Mutating an antibody Fv against the ribonuclease VapC

The target was the bacterial ribonuclease VapC: MLRAVIDTHALIWYLYGDSRLSLTARNFIEQVAEAGDQLAVSAITLAEMVYLGERERINPQTLERLIAEMASESTLLVEIPLNVAAVLTLKDVPRDIVPELPDRIITATAVSLKLPIITRDRKIQASAISVIW

The starting binder was this antibody Fv: VH: QVQLVQSGAEMKKPGASVKVSCKASGYTFTGKFVHWVRQAPGQGLEWMGWISPSSGLTNYAQKFQDWVTMTRDTSINTAYMELRLRSDDTAVYYCARIPLLPPPGNRVDWGQGTLVTVSS VL: DIQMTQSPSFLSASVGDRVTITCRASQGIGKVLAWYQQKPGKAPKLLIYAADRLGRGVPSRFGGSGSGTEFTLTISSLQPEDFATYYCQQSFSDPETFGPGTKVEIK

Modelled complex:
């Protein structure tokens, strides 16, 4: 059962045990895992991780391992592709609140799935979209 | 329950090869990496590499790159480590399921170990 | 490659002692560090993951701390079953490397 969409930074911070991930977000992710439930990861997050690996902001092997783990149906993380439904949902995510396209796609994915988003982004937190942080 | 059951002890001469098996049960074999780690007598743990059971992709420690081959057979949920042996390769060889994602949803599970003794 | 060191290499301790073992990474690994316990003739057992989280079924006398390059395993009151060798391991990048181990012996 999908419980939330996780944004790119929150995912990386979770994978690296980084203290910038809030305690609330960490506890929620761990509760989802314990229940055998899942988190949605936008394909745009995976694309951002390619970029971050190329710029040496993260270890590029992290993405390779993540993709291998996501190939199983029983993993914590499930990829959500960018499809027409998500694209049309961009209209419901105002550019003046979420100006960057990757963040807007991730937010639109959460809106389309009717799920909260795990994010530290203050702009998303100020919107009507349900946020876990 | 997750189990990793390894093949039995082997005695070999330098220049021979050994192929250690690791049969998995209690989880979706294709969804988790299998790691191989060895331990020489009285020594510490040494990471050798991993294999993705779904794709067959491998990554070896540089020390083993020319000496080890890791394979799997998904029809019987079994990973294999084959090593071309040198005189200093006497060790216990472990397979392990070590997830990328930190617990609590995933456990670290180790096989019982396979002693490979290399004697001239 | 990320090299891991441990201190001390070995120590003698009595039941009830507080034991502290340190681990250092040659470059930053965030909190992507595990601690393992190994007894003679047995496979390693996970104690701590993500630097400070207890593994499943691990007694609360074990604790971990640290981030970046410096990490600590603490046993608050050593028990007879805790005489073993302890390894740290980073899994931040390949090759995934272990520390050389710390052997805890009965005094």
């Amino acid at each position: 059962m999908l419980r939330a969409v996780i944004d790119t930074h929150a995912l990386i911070w979770y994978l690296y045990g980084d203290s910038r991930l809030s305690l609330t977000a960490r506890n929620f992710i761990e509760q989802v895992a314990e229940a055998g439930d899942q988190l949605a990861v936008s394909a745009i997050t995976l694309a951002e991780m390619v970029y971050l690996g190329e710029r040496e902001r993260i270890n590029p092997q992290t993405l390779e391992r993540l993709i291998a783990e996501m190939a199983s149906e029983s993993t914590l993380l499930v990829e959500i592709p960018l499809n027409v439904a998500a694209v049309l949902t961009l209209k419901d995510v105002p550019r003046d609140i979420v100006p960057e396209l990757p963040d807007r796609i991730i937010t639109a994915t959460a809106v389309s799935l009717k799920l909260p988003i795990i994010t530290r982004d203050r702009k998303i937190q100020a919107s009507a979209i349900s946020v876990i942080w | 329950q997750v189990q990793l059951v390894q093949s039995g002890a082997e005695m070999k001469k330098p220049g021979a090869s050994v192929k250690v098996s690791c049969k998995a049960s209690g989880y979706t074999f294709t969804g988790k990496f299998v790691h191989w780690v060895r331990q020489a007598p009285g020594q510490g743990l040494e990471w050798m590499g991993w294999i993705s059971p779904s794709s067959g992709l491998t990554n070896y420690a540089q020390k083993f790159q020319d000496w080890v081959t890791m394979t799997r057979d998904t029809s019987i949920n079994t990973a294999y480590m084959e090593l071309r042996l040198r005189s200093d390769d006497t060790a216990v060889y472990y397979c392990a399921r070590i997830p990328l994602l930190p617990p609590p949803g995933n456990r670290v599970d180790w096989g019982q170990g396979t002693l490979v003794t290399v004697s001239s | 490659d990320i090299q891991m060191t441990q201190s001390p290499s070995f120590l003698s301790a009595s039941v009830g002692d507080r034991v502290t073992i340190t681990c250092r990474a040659s470059q930053g690994i965030g909190k992507v560090l595990a601690w393992y316990q190994q007894k003679p003739g047995k496979a390693p057992k996970l104690l701590i993951y993500a630097a400070d989280r207890l593994g499943r079924g691990v007694p609360s006398r074990f604790g971990g701390s640290g981030s970046g390059t410096e990490f600590t395993l603490t046993i608050s009151s050593l028990q007879p079953e805790d005489f073993a060798t302890y390894y740290c391991q980073q899994s931040f990048s390949d090759p995934e490397t272990f520390g050389p181990g710390t052997k805890v012996e009965i005094k």

Residues are numbered sequentially along each chain, without an antibody numbering scheme. All structures and binding outcomes here were computed, and none was measured.

The site was mostly helical. Target Y14, L15, Y16, L66, L76 and L77 offered hydrophobic surface, alongside polar and charged residues such as N59, Q61, R65 and E69. At the start, CDR-H3 laid heavy-chain L100 against target R65, L66 and E69, and heavy-chain L101 against target L15 and L77. Light-chain K31, V32 and F92 gathered around target Y16, while light-chain D94 and E96 both formed salt bridges with target R65. Each step mutated the best design so far, the incumbent, and was judged against it.

Step 1, heavy-chain K32R, left the predicted affinity about unchanged. This CDR-H1 side chain was peripheral either way, grazing target E69 as lysine and target S74 as arginine. Elsewhere, light-chain F92 moved its backbone hydrogen bond from target N59 to R65. The starting design stayed.

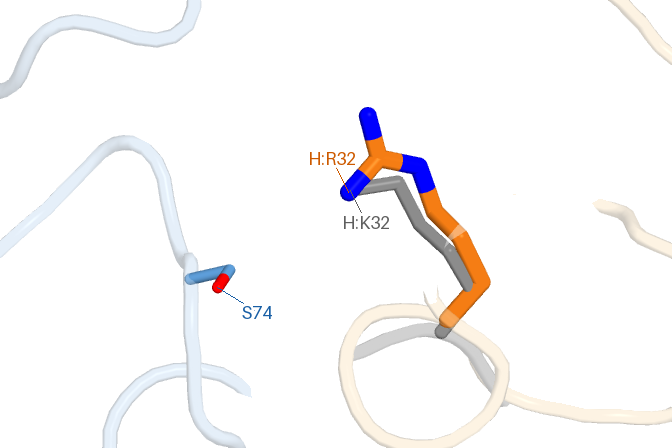
Heavy-chain K32R near target S74, with the old side chain in gray, the new one in orange and the target in blue. In every panel, a dashed line is a polar contact in that particular model; the text goes by what most predictions agree on, which may be fewer bonds.

Step 2, light-chain E96L, was computed to be favorable and gave a new incumbent. The CDR-L3 glutamate's salt bridge with target R65 gave way to a faint leucine contact. Since light-chain D94 already paired with that arginine, another acid may have cost more to strip of water than it returned.

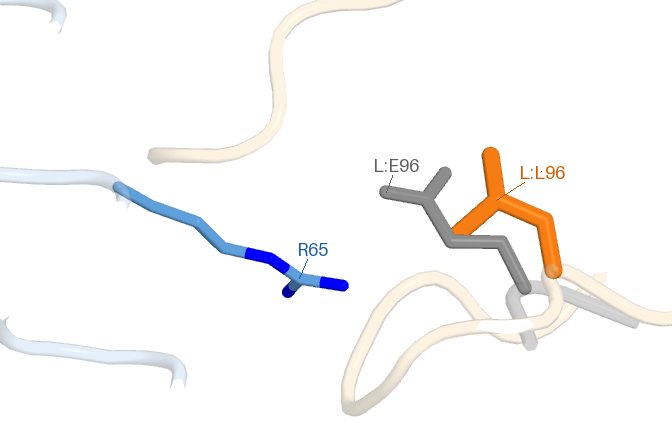
Light-chain E96L beside target R65.

Step 3, heavy-chain P104R, ranked lower and was dropped. The CDR-H3 proline had rested on target A33, whereas arginine only brushed target Y14, A33 and L76. A compact ring that restrains the loop probably suited these largely nonpolar neighbors better than a long, charged side chain.

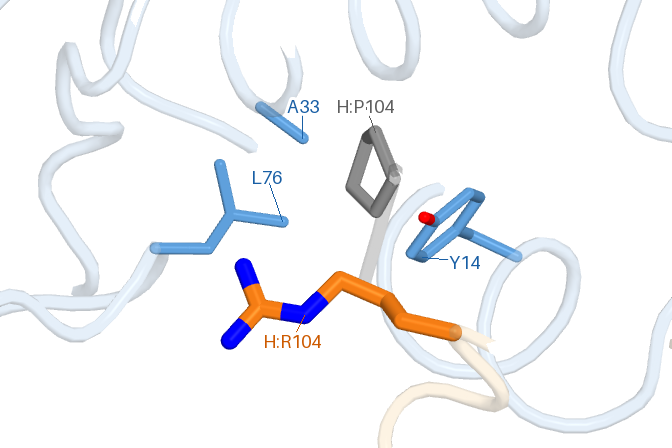
Heavy-chain P104R with target Y14, A33 and L76.

Step 4, light-chain S93D, was expected to reduce affinity sharply and was rejected. The CDR-L3 serine had lain loosely near target N59, Q61 and R65, and aspartate actually gained hydrogen bonds to N59 and Q61. The contacts therefore did not explain the loss, though an added charge next to light-chain D94 may have been costly.

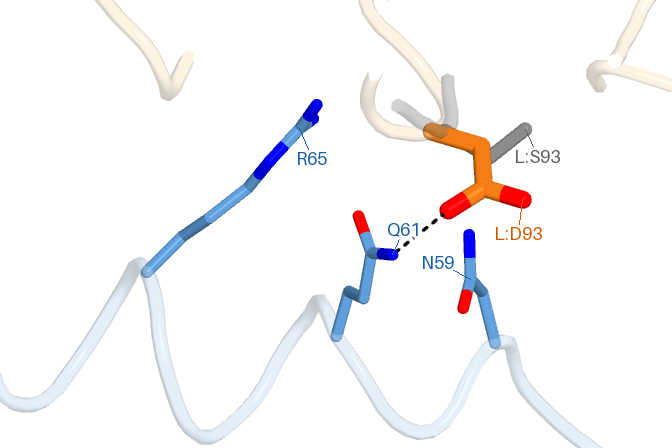
Light-chain S93D with target N59, Q61 and R65.

Step 5 combined heavy-chain P104W with light-chain K31L, R53N and S93W, and came out behind in the prediction. The Fv shifted on the target. Light-chain position 31 lost its main-chain hydrogen bond with target Y16, light-chain position 53 lost its salt bridge with target E30, and heavy-chain W104 only skimmed target L15. Light-chain W93 did settle on target N59, but unmutated residues lost their packing against target L15, Y16 and N59. No single mutation could be blamed, and none was kept.

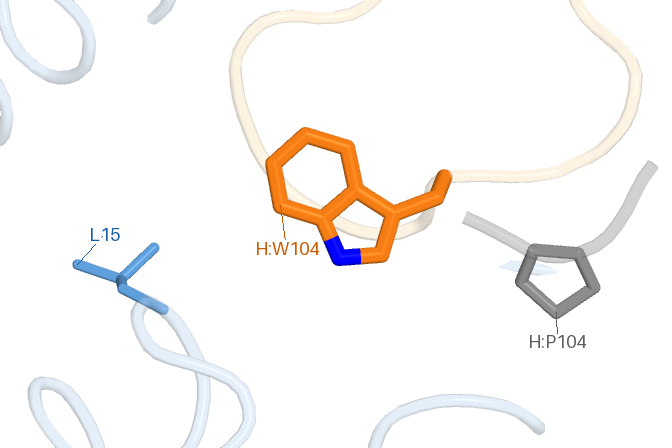
Heavy-chain P104W near target L15.

Step 6, heavy-chain P102I, ranked level with the incumbent. Proline at this CDR-H3 position had leaned on target L15, and isoleucine reached both L15 and Y16. The wider hydrophobic contact brought no clear benefit, so the proline stayed.

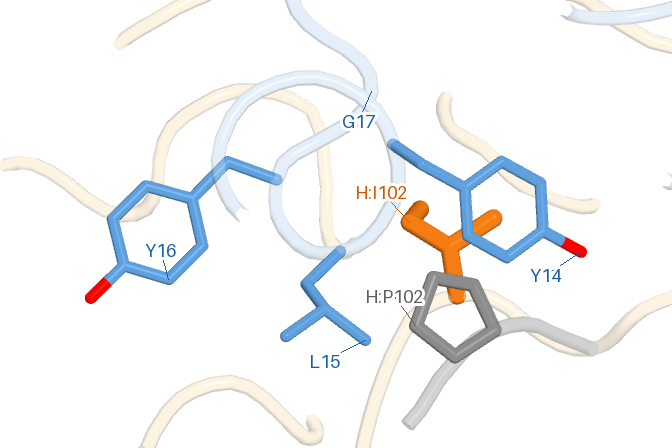
Heavy-chain P102I with target Y14, L15, Y16 and G17.

Step 7, heavy-chain L100E with L101F, was computed to be strongly unfavorable and was discarded. Both leucines had lain against target R65, with heavy-chain L101 also meeting target L15, L66 and E69. The variant could not be placed reliably, so there were no new contacts to read. An acid near target E69 or a rigid ring in a space fitted by leucine could each have been responsible.

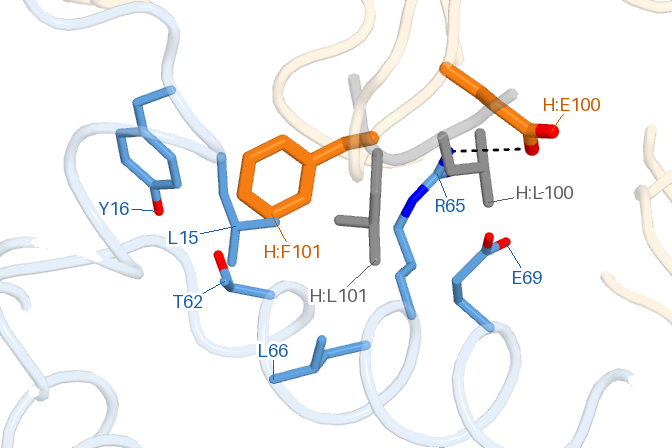
Heavy-chain L100E and L101F with target L15, Y16, T62, R65, L66 and E69.

Step 8 brought together heavy-chain K32R and L100H and light-chain G30Y and S91T, and was expected to enhance affinity. The clearest change was in CDR-L1, where the new tyrosine packed against target Y16, which glycine had scarcely reached. Heavy-chain H100 preserved the packing on target R65, light-chain T91 preserved the backbone hydrogen bond to it, and heavy-chain R32 just grazed target S74. The aromatic contact was a plausible source of the gain, but it was not tested alone. All four mutations were carried forward.

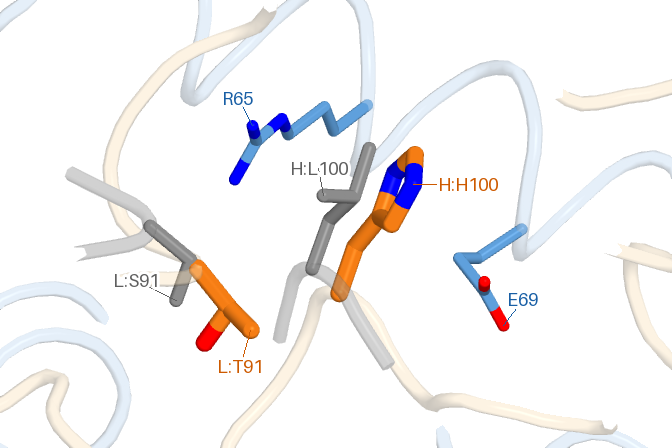
Heavy-chain L100H and light-chain S91T with target R65 and E69.

Step 9, light-chain V32W, ranked far lower and was not kept. Valine had sat directly against target Y16, and with tryptophan there was no trustworthy model of the complex. Most likely the large indole did not fit where light-chain Y30, K31 and F92 already crowded around the same tyrosine.

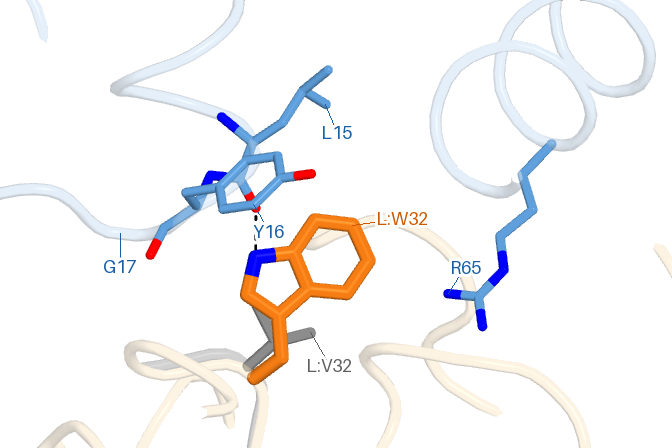
Light-chain V32W with target L15, Y16, G17 and R65.

Step 10, heavy-chain R32T, F33L and R107V with light-chain F92P, came out far behind in the prediction and was rejected. Light-chain F92 had packed against target Y16 and N59 while its backbone hydrogen-bonded to N59 and R65. Proline, which has neither an aromatic ring nor a backbone NH, made only glancing contacts, and the Fv moved. Heavy-chain position 33 slid from target A68 to E69, while heavy-chain positions 32 and 107 remained marginal. F92P was the likeliest cause, although the step did not isolate it.

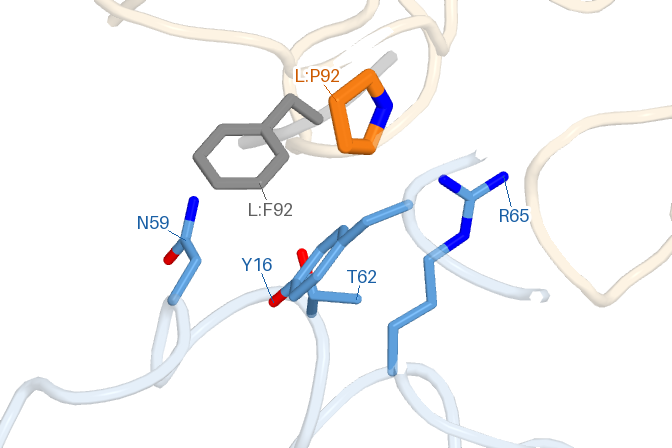
Light-chain F92P with target Y16, N59, T62 and R65.

Step 11, heavy-chain T28S, was computed to be neutral, and the incumbent stood. The CDR-H1 threonine had hydrogen-bonded to target S74, which serine only brushed. That bond apparently contributed little, as is common at an interface rim where water can substitute.

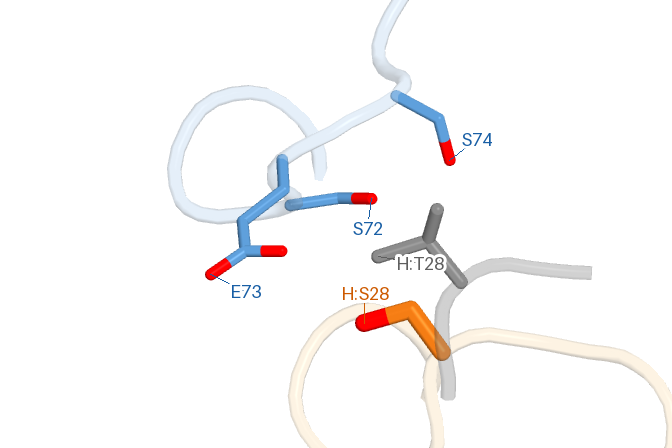
Heavy-chain T28S with target S72, E73 and S74.

Step 12, heavy-chain G31H, F33Y and P103S with light-chain T91D, ranked about even with the incumbent. Heavy-chain H31 filled out the contact with target S72 and E73 and hydrogen-bonded to the E73 backbone. Heavy-chain Y33 stayed on target A68, and heavy-chain S103 remained only loosely engaged near target Y14. Light-chain D91 added a salt bridge with target R65. The contacts did not reveal why this richer interface earned nothing, and the set was left behind.

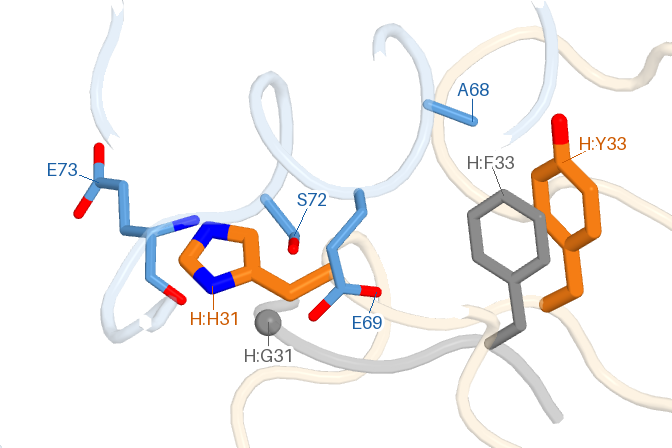
Heavy-chain G31H and F33Y with target A68, E69, S72 and E73.

Step 13, heavy-chain P102I with light-chain D94E, came out ahead in the prediction, and both mutations entered the incumbent. Heavy-chain position 102 left target Y14 and L15 to nestle against L66, E69, L76 and L77, with a backbone hydrogen bond to E69. Light-chain E94 retained the backbone hydrogen bond to target Q61 and the salt bridge with target R65, and its longer side chain also lay along that arginine. Heavy-chain F33 and H100 took over from L101 in packing on target E69, and heavy-chain T30 gained a hydrogen bond to target E73, while light-chain R53 lost its salt bridge with target E30. P102I had been neutral in step 6, but in a different background and with different contacts, so the gain could have come from either mutation or both.

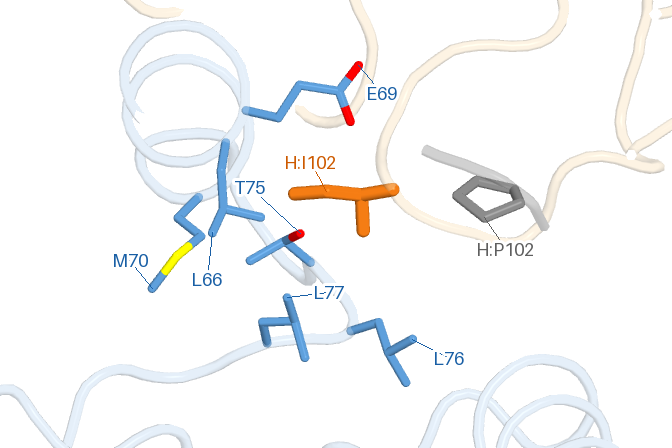
Heavy-chain P102I with target L66, E69, M70, T75, L76 and L77.

Step 14, heavy-chain F33M, L101Y and N106K with light-chain F92S, was expected to reduce affinity greatly and was discarded. No dependable binding geometry emerged. Heavy-chain F33 had covered target A68 and E69, heavy-chain L101 had fitted among target L15, T62, R65 and L66, and light-chain F92 had lain against target Y16 and N59. Disturbing these together probably mattered more than changing heavy-chain N106, which had hardly reached target E34.

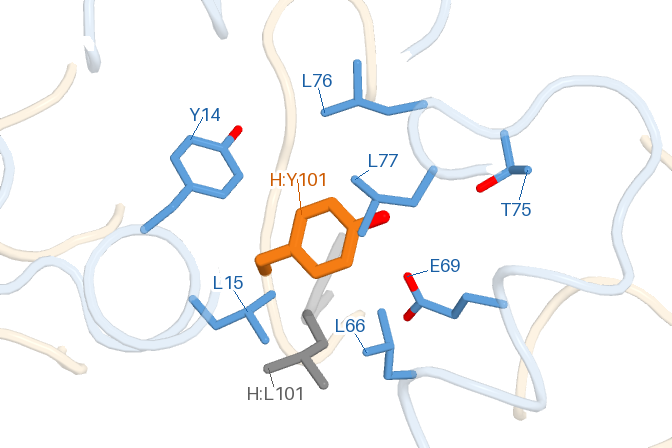
Heavy-chain L101Y with target Y14, L15, L66, E69, L76 and L77.

Step 15, heavy-chain I102K, P103I and N106K with light-chain S93H, was computed to be highly unfavorable and was also dropped. Again the placement was too uncertain to interpret. Lysine put a charge where isoleucine had met target L66, L76 and L77, which seemed the most obvious liability. However, the step also replaced heavy-chain P103, which had rested on target Y14 and L76, and light-chain S93, which had hydrogen-bonded to target Q61.

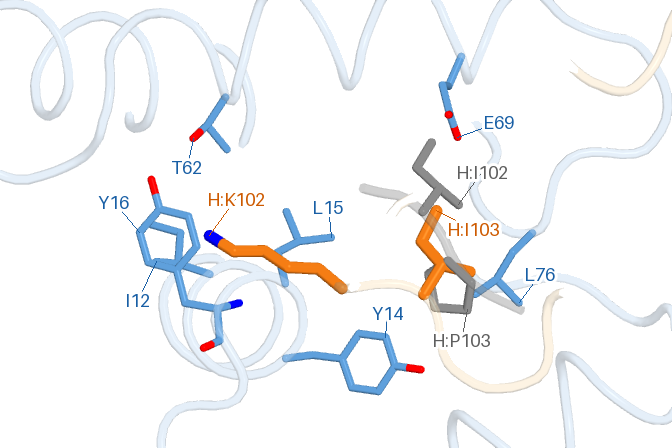
Heavy-chain I102K and P103I, overlaid on the earlier pose, with target Y14, L15, Y16, T62, E69 and L76.

Step 16, light-chain T91P, ranked lower, so threonine stayed. The backbone hydrogen bond to target R65 survived, and the visible changes were in CDR-H3: heavy-chain P103 came off target L76, while heavy-chain R107 gained a hydrogen bond to the backbone of target A33. The proline may have acted indirectly, by altering how CDR-L3 supported the neighboring loop.

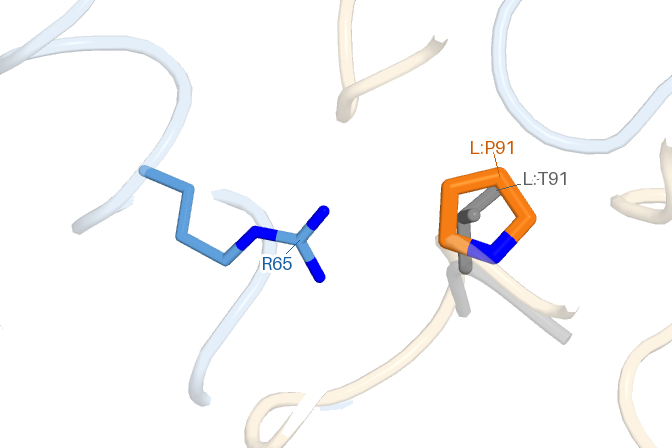
Light-chain T91P beside target R65.

Step 17, heavy-chain F33L and N106I with light-chain R53I and F92Y, came out behind in the prediction and was not adopted. Light-chain Y92 reproduced the phenylalanine's contacts, which suggested that the trouble lay elsewhere. Heavy-chain L33 held target E69 but lost A68, light-chain I53 gave up close packing on target R26, and heavy-chain I106 found no steady partner. Heavy-chain T30 and P103 also lost their holds on target E73 and L76, respectively. New contacts from heavy-chain G31 to target S72 and heavy-chain W50 to target A68 apparently did not compensate.

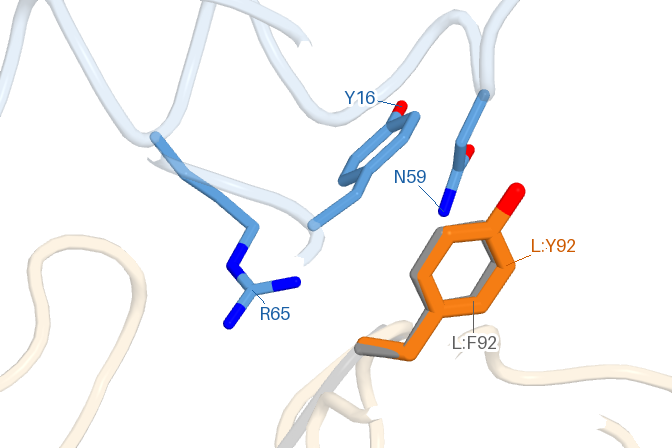
Light-chain F92Y with target Y16, N59 and R65.

The best design overall was the one from step 13: VH: QVQLVQSGAEMKKPGASVKVSCKASGYTFTGRFVHWVRQAPGQGLEWMGWISPSSGLTNYAQKFQDWVTMTRDTSINTAYMELRLRSDDTAVYYCARIPHLIPPGNRVDWGQGTLVTVSS VL: DIQMTQSPSFLSASVGDRVTITCRASQGIYKVLAWYQQKPGKAPKLLIYAADRLGRGVPSRFGGSGSGTEFTLTISSLQPEDFATYYCQQTFSEPLTFGPGTKVEIK

It carried heavy-chain K32R, L100H and P102I and light-chain G30Y, S91T, D94E and E96L. It ranked far higher than the starting design, and its interface was predicted with confidence.

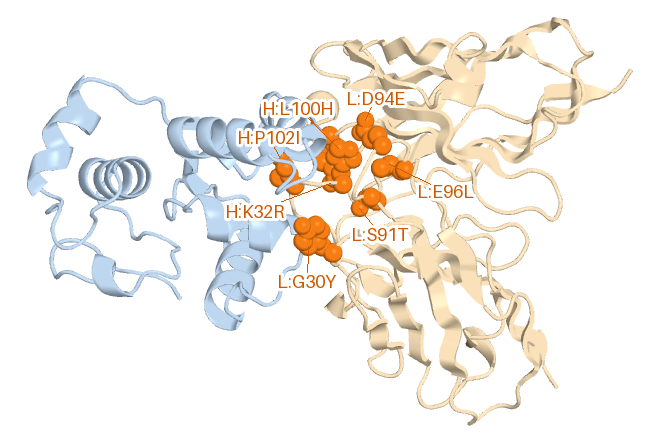
The final complex, with the target in pale blue, the binder in pale orange and the side chains that differ from the start as orange spheres.

Taken together, the predictions favored a binder that filled the target's hydrophobic surface with modestly sized CDR-H3 side chains. Heavy-chain L101 and I102 covered target L15, L66, L76 and L77, and heavy-chain P103 and P104 rested on target Y14 and A33. Beside them, heavy-chain F33 covered target A68 and E69, and heavy-chain H100 hydrogen-bonded to E69. Around target Y16, the favored arrangement was aromatic rings at light-chain 30 and 92, a small valine at light-chain 32 and a main-chain hydrogen bond from light-chain 31. Target R65 was best served by backbone hydrogen bonds from light-chain 91 and 92 and an acid at light-chain 94, with leucine preferred over another acid at light-chain 96.

Single mutations argued against tryptophan at light-chain 32, aspartate at light-chain 93, proline at light-chain 91 and arginine at heavy-chain 104. Less certainly, because they came in combinations, the predictions disfavored aromatics at heavy-chain 101, an acid at heavy-chain 100, lysine at heavy-chain 102, and loss of the aromatic ring at heavy-chain 33 or light-chain 92. Extra hydrogen bonds and salt bridges were no guarantee of better predicted affinity, and the designs that advanced kept a close nonpolar fit at the center of the site.